Changing a nanobody at the helical face of a YolD-like protein

The surface covered by this nanobody is mostly a helical stretch of a YolD-like protein from Ruminococcus, together with a few neighboring side chains from elsewhere in the fold. Hydrophobic, polar and acidic residues all lie within reach of the binder's three CDR loops. Every structure and every effect on binding described here comes from computation, and none has been measured.

Target sequence: MSAYDRAAQFSSFNALEGYEDMVGEEAREVGQMETLTESEMEVLNQKINLIADVLEDGHYPVLKFTYFLNDSMKQGGSYVTMTERVRKIDVVGRKIQLFRTVGASKSYMELEMDKIKDISGDLVDFIE

Starting nanobody: QVQLVESGGGLVQAGGSLRLSCAASGIIFSNLPNAWYRQDPGKQRALVARITLTLRTTYDDSVKGRFTISRDNAKNTVHLQMNSLKPEDTAVYYCNAFNLLLNLHYWGQGTQVTVSS

Predicted complex (target, then binder):
């Protein structure tokens, strides 16, 4: 096997690996987190207060969250929606804890309040 | 620009009643939780009564059955009806509203309640 043949093999492997990394990262679309208006923040605050109220009464509502997820590899991120049962509001930490079932396991996930764009569902949809 | 203004405090004999009122401008009380707090000299403010968006109320154990918090949405006011007053109820009482999203309390200037024996 010539030195040329070995160099060609390494070049093909490295080029393929780099191509997949570039395509994956460049193919993902990202944007910036939106700044809520004062009116939108007031609506969101009313919804969160109502959720906190019913949690204190021992009710755990299922609600849809529009939430900003930062991209793991690029600056920025994207909005996703998730529908989950609310577990707890951490006022000091400024987080909303949701129940999450992954397979047979039960766990929690936490949403940062600053990254929530909207909350919807029967409990809160009348707030506008 | 948020302003809360308390009224209705004063001097009253033990066993008497007072009705505190709080008027708001710059916020709407029905859109967020409201409360009455008290402050004793040298101490931090302590929750007395709280009312939520759904009119759920909570009270400090020492005032249950004697005090009633209420909200008048048409007048944008919150009230504390204080019955069967005791000397221990003597304090400065503060109106409060809470913006949970911003973790921000709005306070009035306070009103003195003095209960003599």

Residues are numbered sequentially along each chain, with no antibody numbering scheme. In the starting model, N31 and P33 of CDR1 rest against the target's Q46 and N49. In CDR2, R50, T52, T54 and R56 face the target's acidic D53, E56 and D57. In CDR3, F98, L100 and L101 cover the target's M41, L44, I48, V91 and M113. Each candidate is built from the baseline, the best design so far, and compared with it.

The first candidate pairs R50N with T52R in CDR2 and is predicted to leave the stability of the complex about unchanged. Binder position 50 gives up its salt bridge to the target's E56, while the new R52 forms one with D57. The binder's T52 and T54 hydrogen bonds and R56 salt bridge to the target's D53 disappear, though the backbone of binder L53 now bonds to that aspartate. Moving a positive charge along the acidic patch may roughly balance out. The starting design remains the baseline.

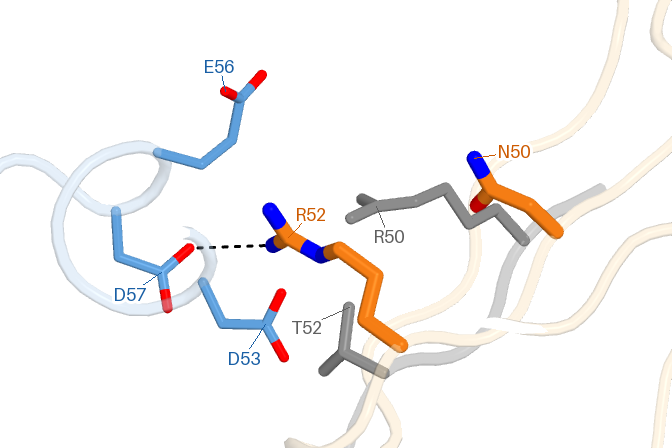
R50N and T52R near the target's D53, E56 and D57, with old side chains in gray, new ones in orange and target residues in blue. Each close-up shows one of several predicted models, with close polar atoms joined by dashes; some don't hold up in repeat predictions, and the text doesn't count them.

L32N in CDR1 gives what is likely a far better binder than the baseline. The leucine only grazes the target's N45 and N49, whereas the asparagine hydrogen-bonds to N45, and the backbone of neighboring N31 gains a bond to N49. An amide seems to suit this polar part of the helix, offering a hydrogen-bonding partner where leucine has none. L32N is carried forward.

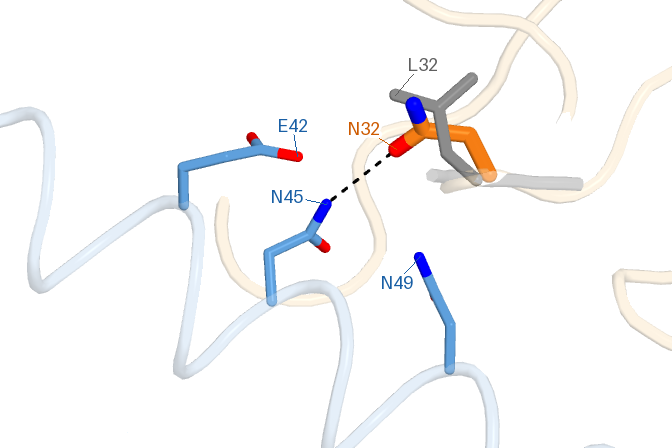
L32N with the target's E42, N45 and N49.

With L102E in CDR3, the predicted affinity falls sharply. The leucine lies against the target's M41, while the glutamate makes only glancing contact with M41 and R94 and forms no salt bridge. A hydrophobic contact is apparently traded for a charge without a partner. L102 stays.

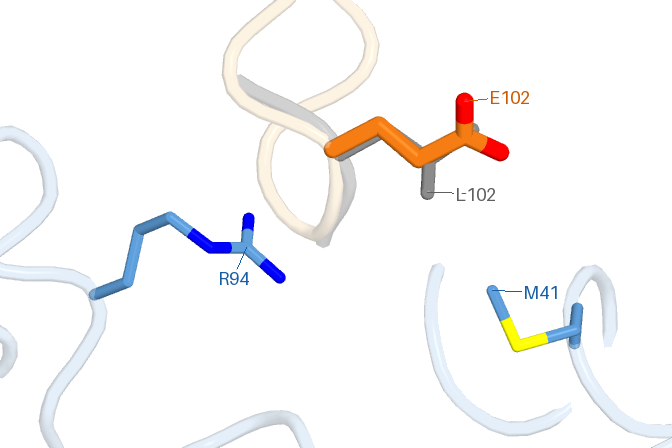
L102E with the target's M41 and R94.

Introduced into CDR1, N32I is a large setback for modelled binding. The hydrogen bond to the target's N45 goes, as does the bond from the binder's N31 backbone to N49. Isoleucine sits as loosely as the original leucine, which supports the idea that this site rewards hydrogen bonding over hydrophobic bulk. N32 is kept.

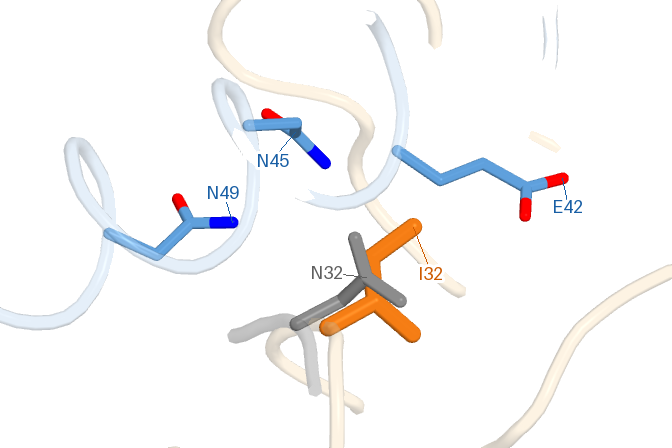
N32I with the target's E42, N45 and N49.

Combining N99D and L101T in CDR3 is predicted to destabilize the complex. The binder adopts a different pose, in which neither new residue keeps a lasting hold on the target. N99 had only brushed the target's E42 and N45, but L101 had nestled among M41, L44, N45 and M113, with backbone bonds to N45 and R94. The smaller side chain at 101 and an acid near E42 could each contribute. The pair is discarded.

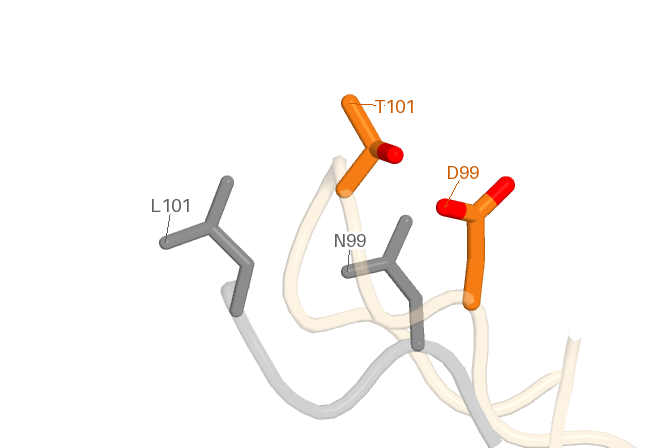
N99D and L101T, with the old binder laid onto the new pose and no target residue near enough to be drawn.

R56V in CDR2 with F98L in CDR3 likely makes a poorer binder than the baseline. In the baseline, R56 forms salt bridges with the target's D53 and E56, bonds to the D53 backbone and leans on D57. Valine merely skims D57. Leucine at 98 largely loses the phenylalanine's contact with the target's V91, although the binder's N103 moves against that valine. Both changes thin the interface, so the cost cannot be assigned to either, and neither is kept.

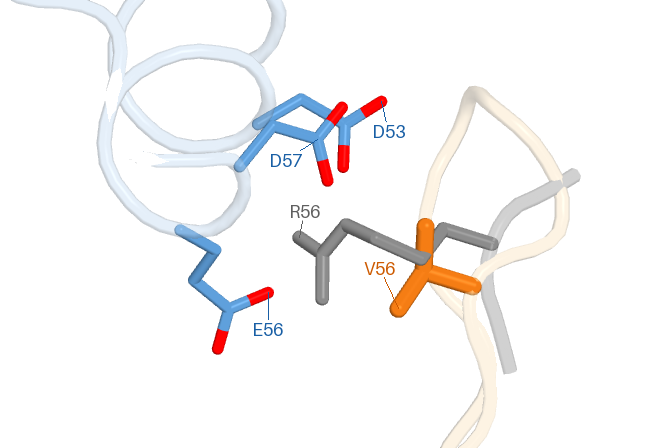
R56V with the target's D53, E56 and D57.

With L100R and L101H in CDR3, the expected affinity drops steeply. The two leucines had covered the target's M41, L44, I48, V91 and M113, and the model now finds no reliable placement for the binder, so the new contacts cannot be interpreted. Charged or polar groups plausibly fit badly on so hydrophobic a patch. Both leucines remain.

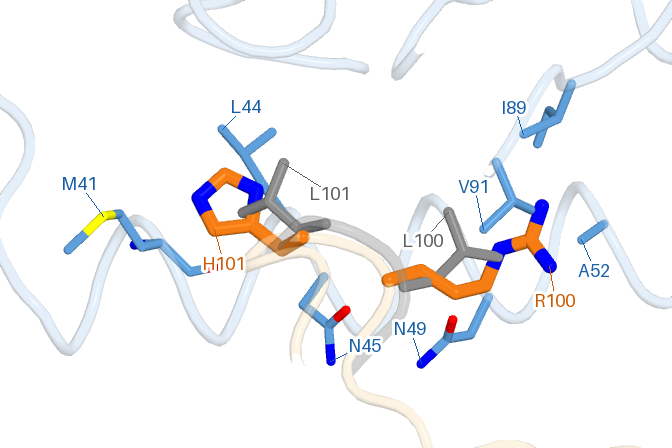
L100R and L101H with target residues including M41, L44, N45 and V91.

Together, N31Y in CDR1 and R56H in CDR2 are a setback for predicted binding. Tyrosine keeps the asparagine's contact with the target's Q46 and its backbone bond to N49 but adds nothing. Histidine replaces the arginine's salt bridges to D53 and E56 with a hydrogen bond to D57. Elsewhere, the binder's L53 gains a backbone bond to the target's D53, and L102 leaves M41. The lost charge is a reasonable suspect, though it is not tested alone. The baseline holds.

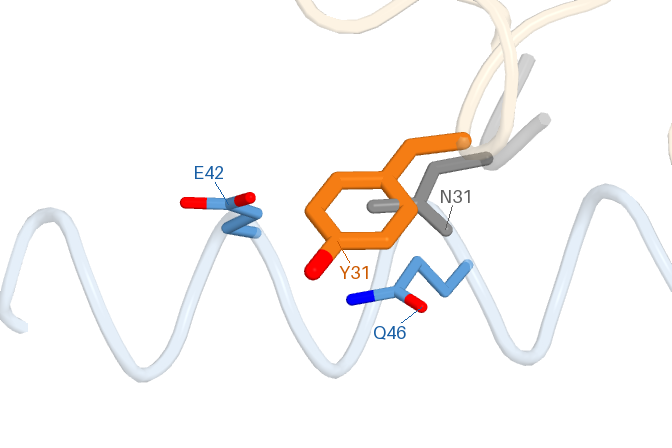
N31Y with the target's E42 and Q46.

L53I in CDR2 with L101T in CDR3 strongly destabilizes the modelled complex. The isoleucine keeps contact with the target's N49 and adds L50. The threonine bonds to N45 and R94 and touches I48 and M113, but no longer reaches M41 or L44. Around it, the binder's L100 loses I48 and its backbone bond to N45, and L102 loses M41, while N103 gains V91. Threonine may be too small to hold CDR3 in place, although L101T has a companion change both times it appears. Neither change is adopted.

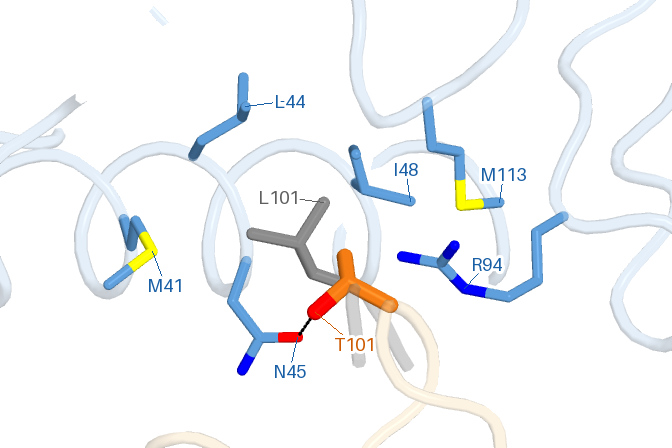
L101T with the target's M41, L44, N45, I48, R94 and M113.

R50Y in CDR2 yields what is likely a weaker binder than the baseline. The salt bridge to the target's E56 becomes a hydrogen bond, and the binder's L102 slips off M41. A neutral hydroxyl appears to be only a partial substitute for the charge. R50 stays.

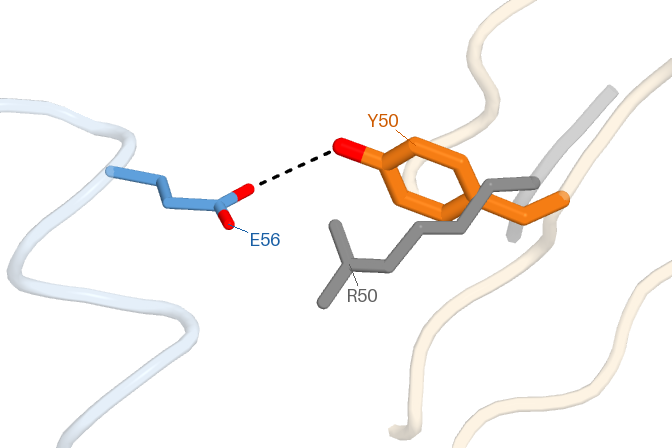
R50Y with the target's E56.

With N32S in CDR1 and N103E in CDR3, the computed affinity falls a long way. Serine fails to keep the hydrogen bond to the target's N45, perhaps because it is too short. Glutamate loses the asparagine's close contact with R94 and sits loosely beside V91, V92 and R94. The binder's N31 gains a bond to the target's Q46, and a bond to the target's D53 shifts from binder T54 to the L53 backbone. The candidate is set aside.

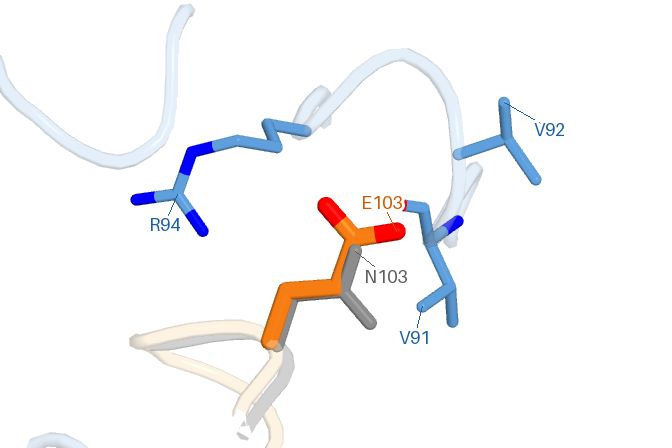
N103E with the target's V91, V92 and R94.

Placed in CDR2, R50F is a major setback for predicted binding. The salt bridge to the target's E56 is lost and the ring finds no stable contact. Tyrosine, which can still bond to E56, costs less. The earlier R50N also lost the bridge without a net penalty, but it came with a new arginine at binder position 52. Taken together, these suggest that this part of CDR2 benefits from a positive charge, with some freedom in its placement. R50 is retained.

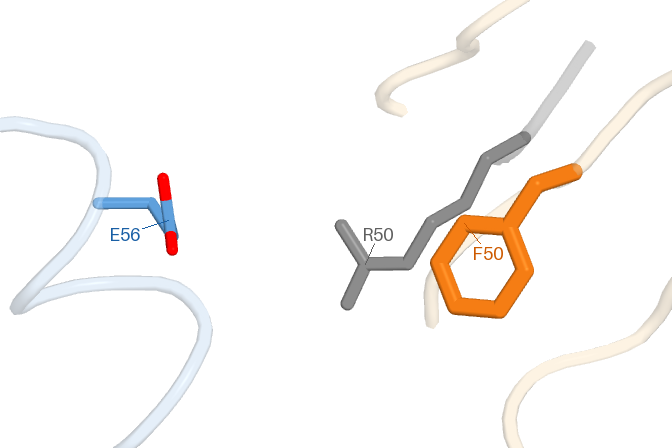
R50F with the target's E56.

N103E on its own is predicted to destabilize the complex greatly. Again the glutamate loosens the contact with the target's R94 without forming a salt bridge, and the binder's L101 loses M113. This change alone could account for the result with N32S, leaving the serine's effect unknown. As at binder position 102, a nearby arginine does not seem enough to make an acid welcome. N103 stays.

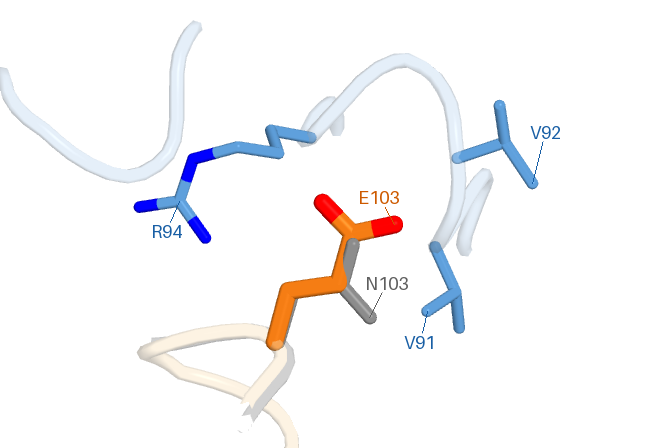
N103E as a single change, with the target's V91, V92 and R94.

N31R and P33R in CDR1 likely make a much better binder than the baseline. R31 keeps the contacts with the target's Q46 and N49, adds contact with E42, and gains hydrogen bonds to Q46, N45 and the backbone of E128. Where proline rested on N49, R33 forms salt bridges with D53 and E56. The binder's T52 and T54 lose their bonds to the target's D53, while binder L53 gains a backbone bond to it and contact with Q46, and N99 settles against N45. Long, positive side chains appear well matched to this acidic surface, though the two share the credit. Both join L32N in the new baseline.

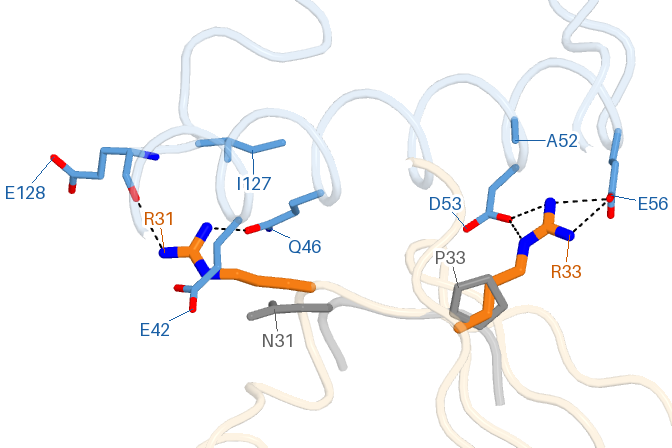
N31R and P33R with target residues including E42, Q46, D53, E56 and E128.

With R31Q in CDR1 and N103D in CDR3, the predicted affinity declines sharply. Glutamine keeps the contacts with the target's E42 and Q46 and the backbone bonds to N45 and N49, but loses the arginine's bonds to Q46 and E128. Aspartate draws back from V91 and R94. The binder's L53, L101 and L102 also lose the target's L50, M113 and M41, respectively. Since an acid at 103 is already costly alone, this does not establish the value of R31. Neither change is kept.

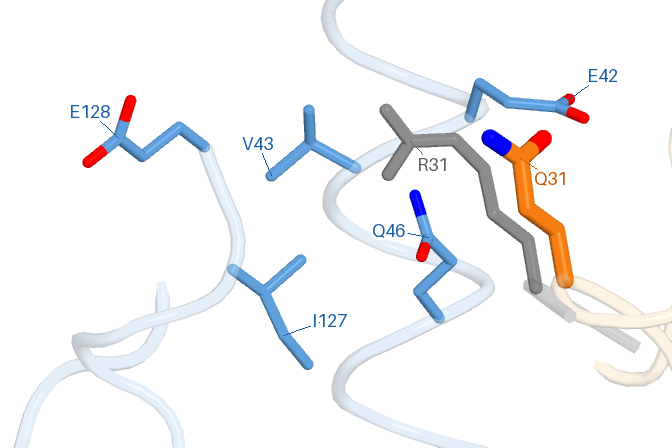
R31Q with the target's E42, V43, Q46, I127 and E128.

Introduced into CDR1, R33I is a setback for modelled binding. The salt bridges to the target's D53 and E56 give way to a faint contact with N49. The binder's T52 and T54 regain their bonds to the target's D53, but binder L53 loses its own, and R56 loses its bridge to E56. The restored hydrogen bonds apparently cannot make up for the charge pairing. R33 stays.

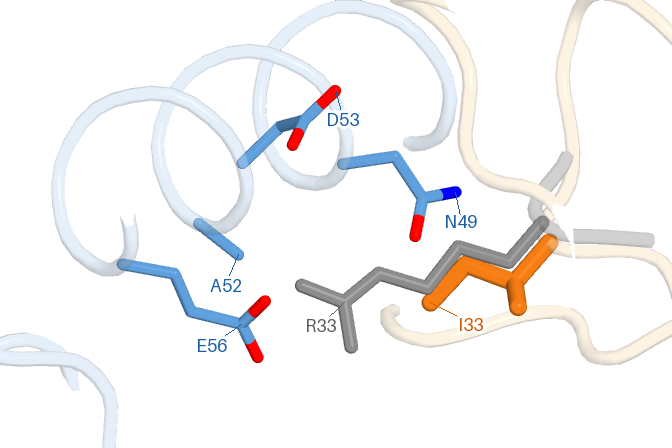
R33I with the target's N49, A52, D53 and E56.

S30V in CDR1 is predicted to leave the complex about as stable as before. Serine and valine both just skirt the target's Q46, consistent with a position at the rim of the interface. The binder's L53 loses Q46 and L100 loses M113, without an evident cost. S30 is retained.

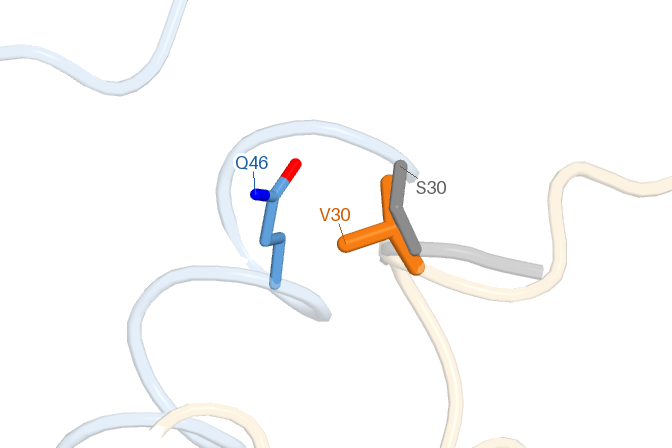
S30V with the target's Q46.

The best design overall carries N31R, L32N and P33R. It is predicted to bind far better than the starting nanobody, and its interface is modelled with confidence.

Final nanobody: QVQLVESGGGLVQAGGSLRLSCAASGIIFSRNRNAWYRQDPGKQRALVARITLTLRTTYDDSVKGRFTISRDNAKNTVHLQMNSLKPEDTAVYYCNAFNLLLNLHYWGQGTQVTVSS

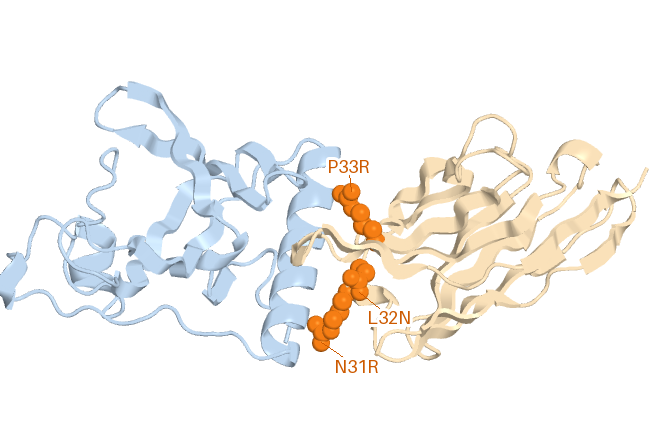
The whole final complex, with the target in pale blue, the binder in pale orange and side chains that differ from the start as orange spheres.

Against the target's hydrophobic M41, L44, I48, V91 and M113, the predictions favor keeping the binder's F98 and the leucines at 100, 101 and 102, though only L102 is tested alone. At the polar middle of the helix, they favor asparagine at binder position 32 to bond with the target's N45, and arginine at 31, supported only in combination, to reach Q46 and E128. Opposite the target's D53, E56 and D57, they favor positive charge, supplied here by the binder's R33, R50 and R56. They argue against acids at binder positions 102 and 103, branched hydrophobic side chains at 32, aromatic rings at 50, and giving up the arginines that face the acidic patch without supplying a charge nearby.